Client: How does an antibody grip a surface where acidic side chains, which are costly to pull out of water, lie among aromatic and aliphatic ones? That is the problem at this site on bacterial Immunity protein 51.

The target sequence is: MDYKNINKRIAPFTLLVFDEDPQKVRGSLIYYPDGEYRQEVFDTREDEGVEGNGYDWASLALVFLEEKMPELSDAIDFDPEGSMFCAYSSNVDALARFALGLKEFCDDIDTMKDLFSRAELD

The starting antibody Fv is: VH: QVQLVQSGAEVKKPGASVKVSCKASGYSFTYVGINWMRQAPGQGLEWMGWIETVNGGATYADKFQGRVTFTLDTSISTAYMELSRLRSDDTAVYYCARTNKTWPEYRSALDIWGQGTLVTVSS VL: DVVMTQSPLSLPVTLGQPASISCRSSQSLKRKGIKLKLHWYLQKPGQSPQLLIYLASNRASGVPDRFSGSGSGTDFTLKISRVEAEDVGVYYCMQKLHVPYTFGQGTKLEIK

Folding the sequences together gives this model.
């Protein structure tokens, strides 16, 4: 899989691949929220304390995973911090497919708002 | 191969400031968090905050807000912690430690620690 | 702030015997879809802390398999199946979910 090409298609997300040990290939999908990219989605729940931080992005990404790409649920783990959204997988192909799907989903703000309305915040 | 090397011990008077350096080698300095902890003599560990190498964004524990500043010099892969208005109860060993934010095996853990810097505050 | 409470604080152990250290958080560290941000560190005499267990149950690189971690929610345990002389030091649990990140008070393991 050509991960450089995928990274061009998924901005502002970044896919990192760790393949120095061929028996321990791993991937990380990361994004540092800037308070601007798709912030209007998180603002729909501002009264619940939603800031659009890494935890809020993980909550949105989880509902996307469960509703739109449930076949990947066993492959994808989230480990955000307040400053960073992060998803991990030992199945880099699954993570790449997830990244492409998430990016397409984030290109549709109305669908993002709909799914985020169902996100569990804790 | 992967290291954090801190500056040497310091003796300060109350009211002064101290700046501790933490130089990284043997890895990319791009996607890590440099955390700062301290350990008073005979006591446990206390997290002071962290700085992100990607954007210089810093988070401070509320206890230290207003007295501590984290900075970076990415050209030499070095993080700095400056603590001002020192008091005698700031006497401690100060540690930097790395959060590797992109490696799945370490997932936010502090995987590499500096050797520590003793700061003694006495009148 | 989340308080991490370790038990016992002092742990004398005979060489070759098992040891167990408890860590309890004042708030749950369980969050839907997110790995447990609970880590264990060992500080050997005169040394910096070193990572021992990450995400509650995973051994860091180079850590012997006699060390294991378990738990979820508010209750976590570090076990050593057979204590060796090199295991002497102070063990700390740390939560990294709720800012400010906090350590337990430490458990000093000694050979008796």
């Amino acid at each position: 899989m050509d991960y450089k090409n995928i990274n061009k298609r998924i901005a502002p997300f970044t896919l990192l691949v760790f393949d120095e040990d061929p028996q321990k290939v791993r991937g990380s999908l990361i994004y540092y929220p800037d308070g601007e990219y798709r912030q209007e989605v998180f603002d729909t729940r501002e009264d619940e304390g939603v800031e659009g931080n890494g935890y809020d992005w993980a909550s949105l990404a989880l509902v996307f995973l469960e509703e739109k790409m449930p076949e990947l649920s066993d492959a994808i783990d989230f480990d955000p911090e307040g400053s960073m959204f992060c998803a991990y997988s030992s199945n880099v192909d699954a993570l790449a497919r997830f990244a492409l799907g998430l990016k397409e989903f984030c290109d549709d703000i109305d669908t993002m708002k709909d799914l985020f309305s169902r996100a569990e915040l804790d | 191969q992967v290291q954090l090397v801190q500056s040497g011990a310091e003796v300060k008077k109350p009211g002064a400031s101290v700046k501790v350096s933490c130089k990284a080698s043997g890895y990319s300095f791009t996607y890590v968090g440099i955390n700062w902890m301290r350990q008073a003599p005979g006591q446990g560990l206390e997290w002071m905050g962290w700085i992100e190498t990607v954007n210089g964004g810093a988070t401070y524990a509320d206890k230290f807000q207003g007295r501590v500043t984290f900075t970076l010099d990415t050209s030499i892969s070095t993080a700095y912690m400056e603590l001002s208005r020192l008091r005698s109860d700031d006497t401690a060993v100060y540690y930097c430690a790395r959060t590797n934010k992109t490696w799945p095996e370490y997932r936010s853990a502090l995987d590499i620690w500096g050797q520590g810097t003793l700061v003694t505050v006495s009148s | 702030d989340v308080v991490m409470t370790q038990s016992p604080l002092s742990l004398p152990v005979t060489l070759g015997q098992p040891a167990s250290i408890s860590c309890r958080s004042s708030q749950s560290l369980k969050r839907k879809g997110i790995k447990l941000k609970l880590h264990w560190y060992l500080q050997k005499p005169g040394q910096s802390p070193q990572l021992l267990i990450y995400l509650a149950s995973n051994r860091a690189s180079g850590v012997p398999d006699r060390f294991s971690g378990s738990g979820s929610g508010t209750d976590f345990t570090l076990k050593i199946s057979r204590v060796e002389a090199e295991d002497v030091g102070v063990y700390y649990c740390m939560q990294k979910l709720h800012v400010p990140y906090t350590f337990g008070q430490g458990t000093k393991l000694e050979i008796k």

Consultant: Every structure and every effect on binding that we discuss is computed, and none is measured. Binder residues carry HC for the heavy chain or LC for the light chain, and unlabelled residues belong to the target. Numbering runs sequentially along each chain. Each trial modifies the best design so far, the incumbent, and is compared with it.

Client: The first trial combines HC E52D in CDR-H2 with HC T102V and HC W103I in CDR-H3. What happens?

Consultant: HC Glu52 starts against Tyr32 and hydrogen-bonds to Ser83. HC Thr102 touches Leu16 and Phe18, with a backbone hydrogen bond to Ser28, while HC Trp103 has no lasting contact. The combination ranks higher and becomes the incumbent. HC Asp52 now hydrogen-bonds to Tyr32, HC Val102 adds Ile30, and HC Ile103 reaches Phe18. Branched aliphatic side chains plausibly suit this nonpolar strand surface, though no single substitution can take the credit.

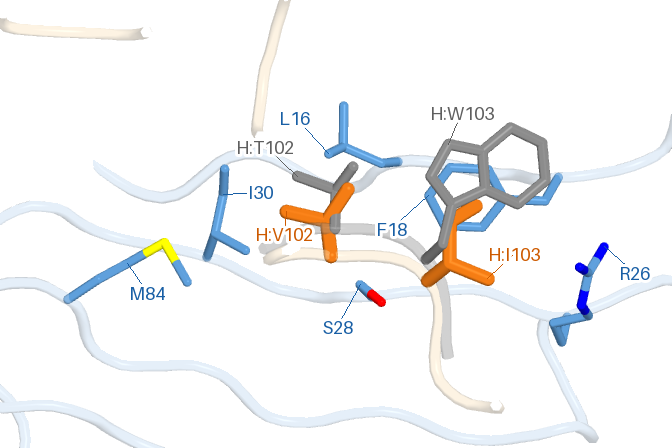
HC T102V and HC W103I, with old side chains gray, new ones orange, and target residues including Leu16, Phe18 and Ile30 blue. Throughout, dashed lines are the polar contacts of just the one model drawn; the discussion ignores those that don't recur across predictions.

Client: What about HC V102L with LC G33P and LC L97I?

Consultant: HC Val102 covers Leu16, Phe18 and Ile30, LC Gly33 pairs backbone to backbone with Phe78, and LC Leu97 grazes Tyr55. This is a predicted loss. The pose shifts, and HC Leu102 keeps only Phe18. LC Ile97 rests on Tyr55, and LC Pro33 meets Ala58 and Phe78 but has no amide hydrogen to donate. Losing the backbone bonds to Phe78 and Ser28 may outweigh the new packing.

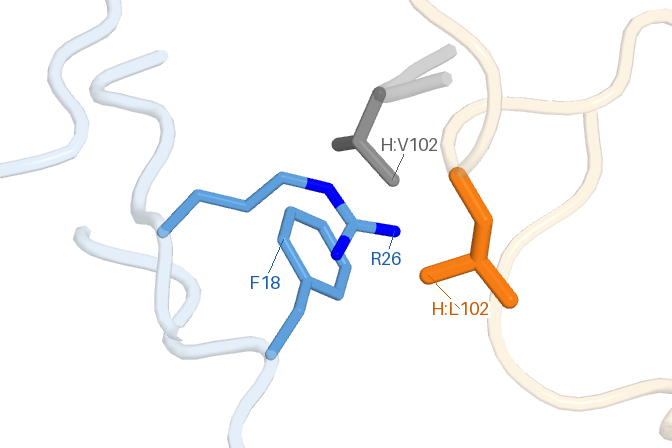
HC V102L near target Phe18 and Arg26, with the old binder laid onto the new pose.

Client: And HC P104S, LC K37R and LC V99E?

Consultant: HC Pro104 lies against Phe18, Arg26 and Tyr88. LC Lys37, in CDR-L1, forms a salt bridge with Asp79 and a hydrogen bond to the Pro80 backbone, while LC Val99 has no regular partner. The set is predicted to be beneficial and is carried forward. LC Arg37 keeps both interactions and adds a hydrogen bond to Tyr55, whereas the other new residues make no stable contact. Elsewhere, HC Ile103 gains a backbone hydrogen bond to Arg26, and LC Arg31 pairs with Asp122. These additions may offset lost salt bridges to Glu81 and Arg26.

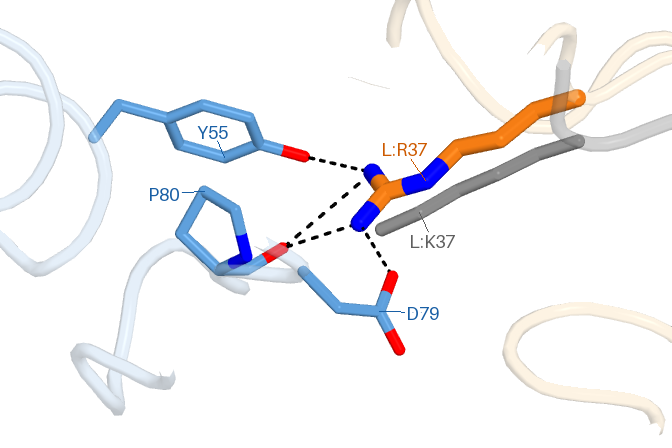
LC K37R beside target Tyr55, Asp79 and Pro80.

Client: How does HC G57K fare alone?

Consultant: HC Gly57 sits in CDR-H2 without a steady partner. The variant ranks lower. The lysine finds no partner either, while HC Lys101 regains Glu81 and HC Ile103 loses its bond to Arg26. The local contacts do not explain this result.

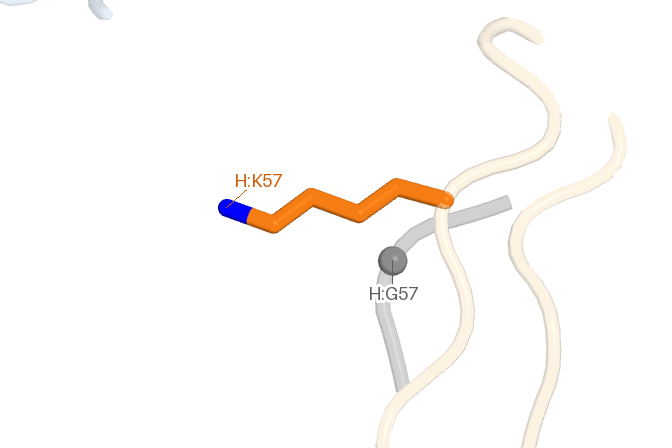
HC G57K, with no target residue close enough to draw.

Client: Suppose HC Y31F, HC I103W and LC R37E come together?

Consultant: HC Tyr31, in CDR-H1, rests on Leu16 and Ile30. HC Ile103 holds Phe18 and Arg26, and LC Arg37 links Tyr55, Asp79 and Pro80. The predicted loss is large. HC Phe31 keeps the same partners, and HC Trp103 only leans on Arg26. LC Glu37 loses all three links and places a negative charge beside Asp79. That repulsion is a likely cause, though it is not isolated here.

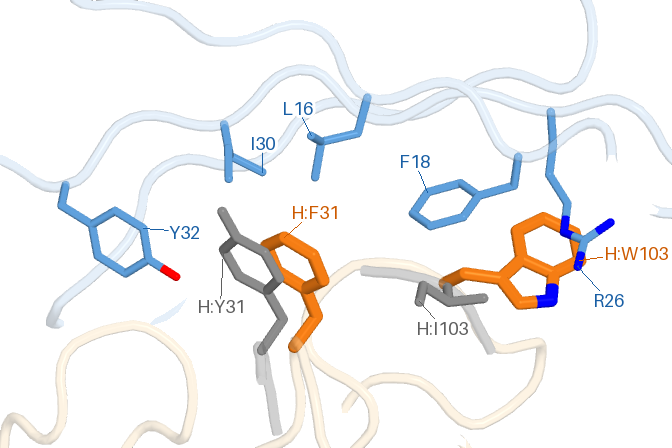
HC I103W and HC Y31F among target Leu16, Phe18, Arg26 and Ile30.

Client: What does the reversal LC R37K do?

Consultant: It removes the arginine from those same three partners, with no other substitution. The design is less likely to bind, by the model. Lysine makes all three contacts here, although the bond from HC Ile103 to Arg26 disappears. Arginine's broad guanidinium group may serve several acceptors with better geometry.

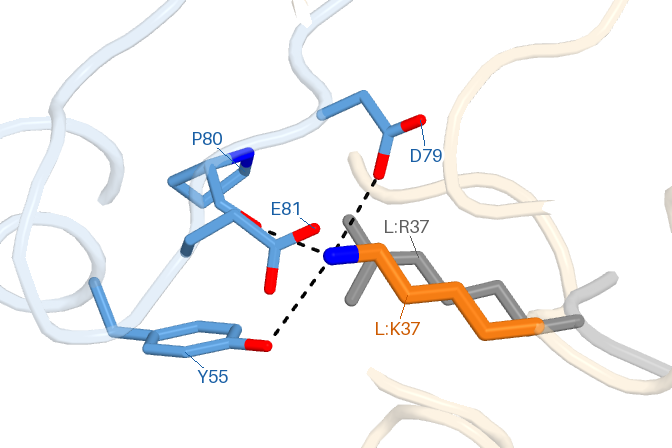
LC R37K near target Tyr55, Asp79, Pro80 and Glu81.

Client: And LC I34G, in the same loop?

Consultant: LC Ile34 nestles against Tyr55 and Pro80. Its replacement ranks far lower. Glycine merely brushes Phe78, and LC Arg37 loses its hydrogen bond to Tyr55. The isoleucine probably supplies nonpolar packing and also steadies the loop for its polar neighbour.

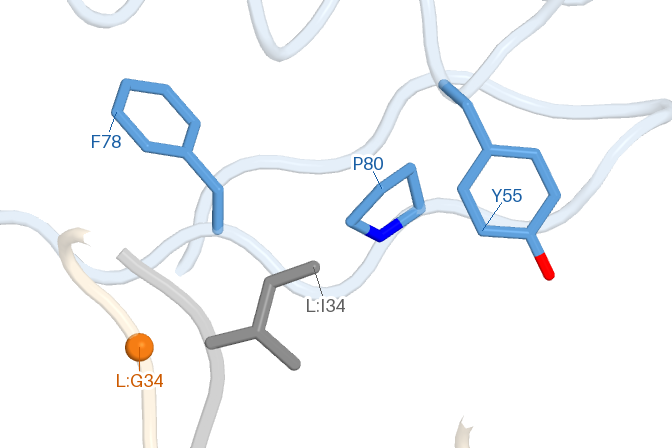
LC I34G with target Tyr55, Phe78 and Pro80.

Client: What comes of HC Y31W?

Consultant: HC Tyr31 covers Leu16 and Ile30 on the strands. Tryptophan underperforms in silico. It touches the same pair, so the bigger ring wins no new partner, and HC Ile103 again loses Arg26. The extra bulk may alter how the heavy chain sits.

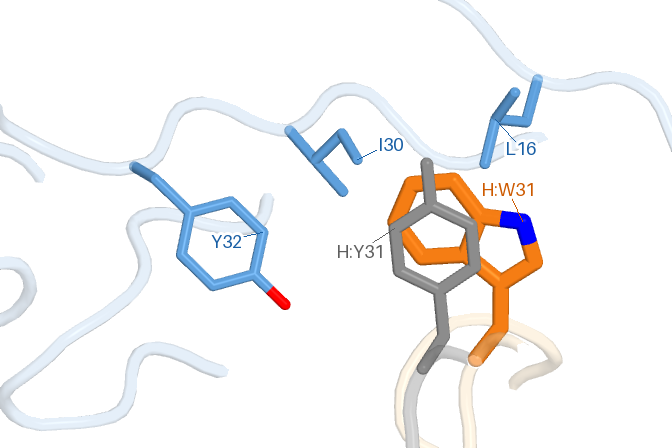
HC Y31W beside target Leu16, Ile30 and Tyr32.

Client: How about LC R31N, LC I34V and LC K96L?

Consultant: LC Arg31 lies on Tyr55 and pairs with Asp122, LC Ile34 contacts Tyr55 and Pro80, and LC Lys96 only skims Glu81. Together the substitutions are predicted to be strongly deleterious. LC Val34 retains both partners, but LC Asn31 scarcely reaches Asp122, and LC Leu96 has no lasting contact. LC Lys32 also loses its salt bridge to Glu66. Removing two positive charges opposite an acidic surface is a plausible cause.

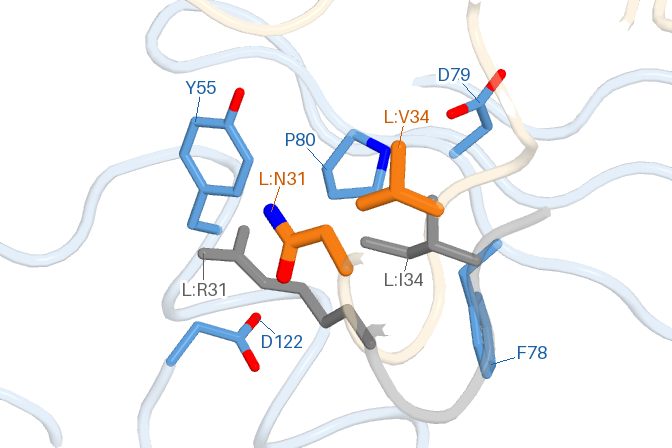
LC I34V and LC R31N near target Tyr55, Pro80 and Asp122.

Client: What happens with HC K101L, HC R107F and LC K35Y?

Consultant: HC Lys101 hydrogen-bonds to Tyr32 and touches Met84. HC Arg107 pairs with Asp79 and lies against Tyr88, while LC Lys35 pairs with Asp77. By the model, this variant is far less likely to bind. HC Leu101 meets Glu81 and Met84, HC Phe107 meets Tyr88, and LC Tyr35 meets Asp77 and Tyr88. Packing remains, but it apparently cannot replace the charged partners of those carboxylates. The three effects cannot be separated.

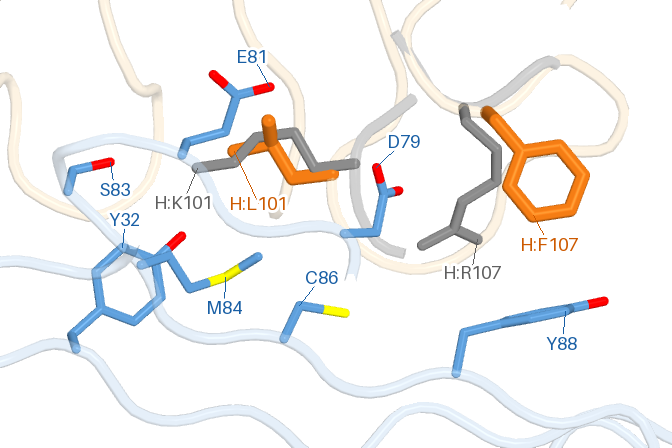
HC K101L and HC R107F among target Tyr32, Asp79, Glu81, Met84 and Tyr88.

Client: And LC R37Y by itself?

Consultant: LC Arg37 bridges to Asp79 and hydrogen-bonds to Tyr55 and the Pro80 backbone. Tyrosine brings a large predicted loss. It offers just a hydrogen bond to Asp79, which suggests that one neutral hydroxyl cannot stand in for a cation with several donors.

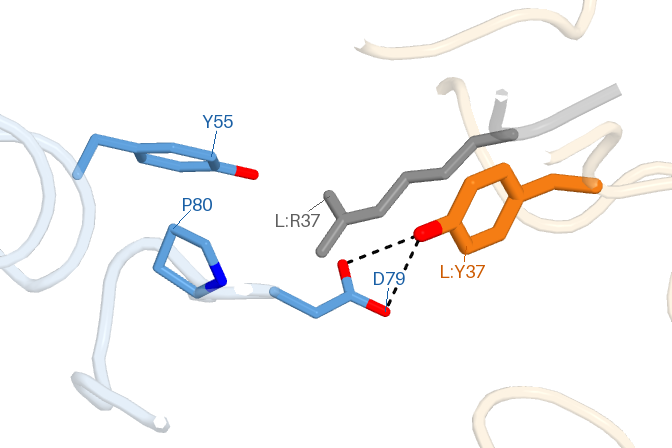
LC R37Y beside target Tyr55, Asp79 and Pro80.

Client: What does HC N100S do?

Consultant: HC Asn100 lies in CDR-H3 and makes no consistent target contact. Serine outperforms it in silico, and this design becomes the incumbent. HC Ser100 has no steady contact either, but HC Arg107 gains a salt bridge to Asp77, and LC Lys35 settles against that same aspartate. The smaller residue may help indirectly by letting the loop adjust.

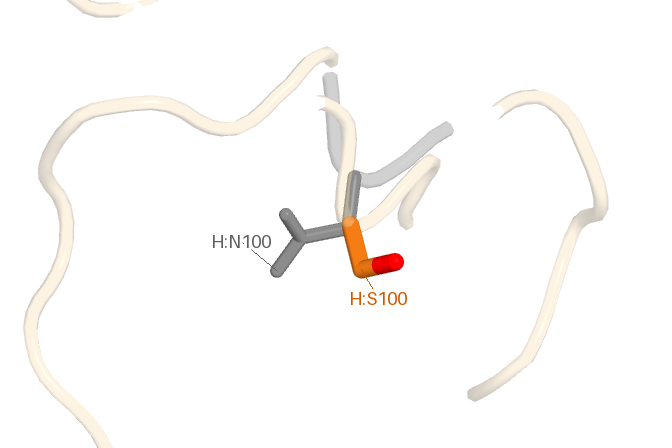
HC N100S, with no target residue near enough to show.

Client: How does HC W50K compare?

Consultant: HC Trp50, in CDR-H2, rests against Glu81. The substitution is predicted to be about neutral, so the incumbent stays. HC Lys50 forms a salt bridge with Glu81, and HC Asp52 gains a hydrogen bond to Ser83, but HC Val102 loses its backbone bond to Ser28. Gains and losses may simply cancel.

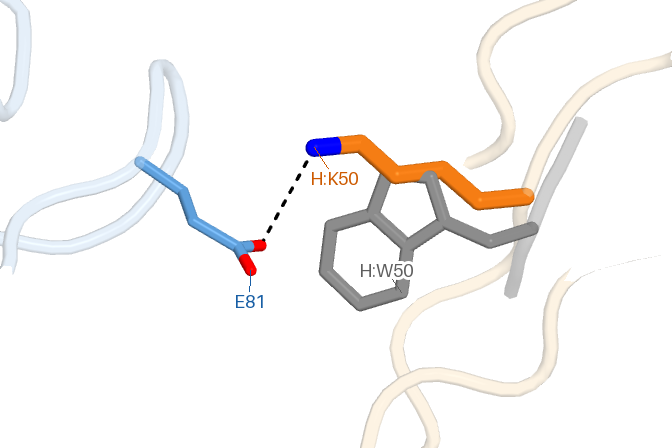
HC W50K next to target Glu81.

Client: What about HC W50R with HC D52S and LC K32N?

Consultant: HC Trp50 touches Glu81, and HC Asp52 hydrogen-bonds to Tyr32 while sitting near the like charge of Glu81. LC Lys32 lies on Leu62 and bridges to Glu66 and Glu120. The combination ranks far lower. The pose shifts, HC Arg50 pairs with Glu81, and HC Ser52 loses contact. LC Asn32 hydrogen-bonds to Glu120 and makes a backbone hydrogen bond with Asp122. Since lysine is tolerated at HC position 50, I suspect the lost double salt bridge or Tyr32 contact, though neither is isolated.

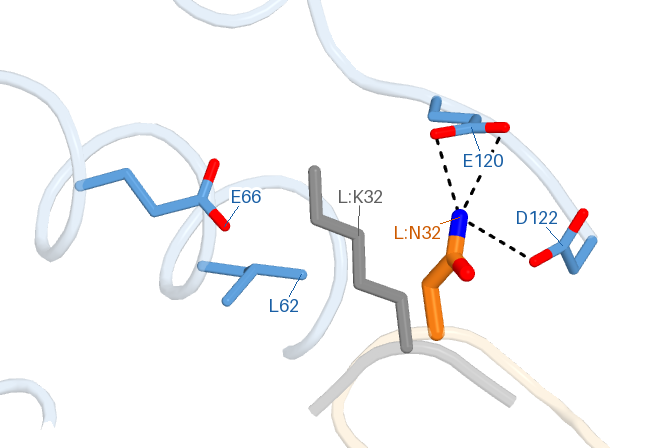
LC K32N among target Leu62, Glu66, Glu120 and Asp122.

Client: And LC R37W?

Consultant: LC Arg37 still joins Tyr55, Asp79 and Pro80. Tryptophan underperforms by a wide margin in silico. No reliable pose emerges, so its contacts cannot be described. A bulky, uncharged ring probably fits this polar spot poorly, in keeping with the tyrosine result.

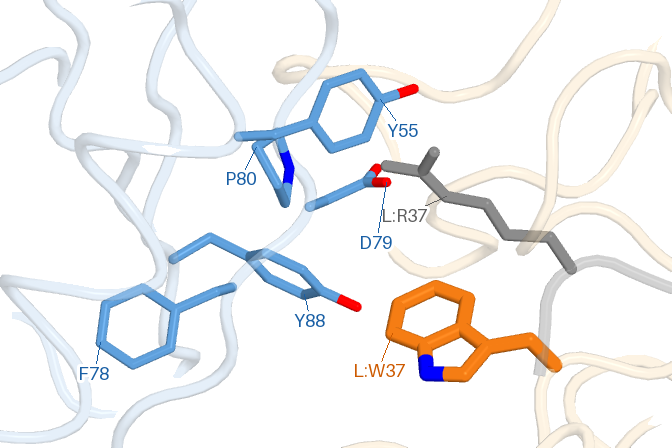
LC R37W with target Tyr55, Phe78, Asp79, Pro80 and Tyr88.

Client: Which design ranks highest overall?

Consultant: It carries HC E52D, N100S, T102V, W103I and P104S, together with LC K37R and V99E. It ranks far higher than the start, and its interface is predicted with confidence.

Its sequence is: VH: QVQLVQSGAEVKKPGASVKVSCKASGYSFTYVGINWMRQAPGQGLEWMGWIDTVNGGATYADKFQGRVTFTLDTSISTAYMELSRLRSDDTAVYYCARTSKVISEYRSALDIWGQGTLVTVSS VL: DVVMTQSPLSLPVTLGQPASISCRSSQSLKRKGIKLRLHWYLQKPGQSPQLLIYLASNRASGVPDRFSGSGSGTDFTLKISRVEAEDVGVYYCMQKLHEPYTFGQGTKLEIK

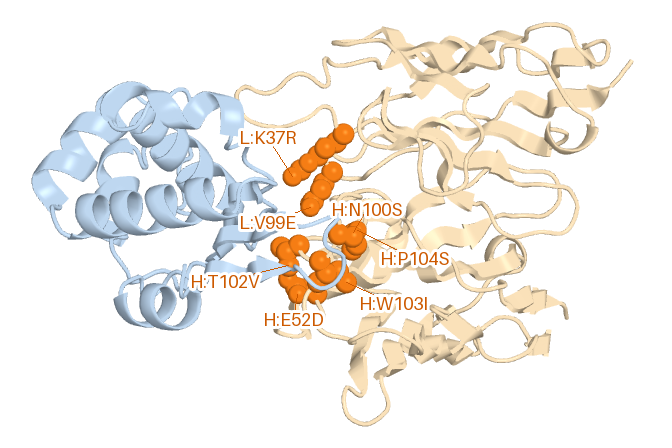
The whole final complex, with the target pale blue, the binder pale orange, and side chains that differ from the start as orange spheres.

Client: So what does this target want from a binder?

Consultant: The predictions favor cations facing the acidic residues, supported by close nonpolar packing. The clearest case is LC Arg37 at Tyr55, Asp79 and Pro80, where lysine ranks lower and aromatic rings far lower. Beside it, they favor keeping LC Ile34 against Tyr55 and Pro80. Grouped substitutions give less direct support for the positive charges of LC Arg31, LC Lys32, LC Lys35, HC Lys101 and HC Arg107.

On the strands, the predictions favor HC Tyr31 over tryptophan, and the branched HC Val102 and HC Ile103, which arrive together with HC Asp52 at Tyr32. They also favor serine over asparagine at HC position 100. Backbone hydrogen bonds to Arg26, Ser28 and Phe78 appear worth preserving.

They disfavor an acid beside Asp79, glycine in place of LC Ile34, and trading salt bridges for hydrophobic bulk. Extra positive charge is not enough in itself, since lysine at HC position 50 or 57 brings no predicted gain.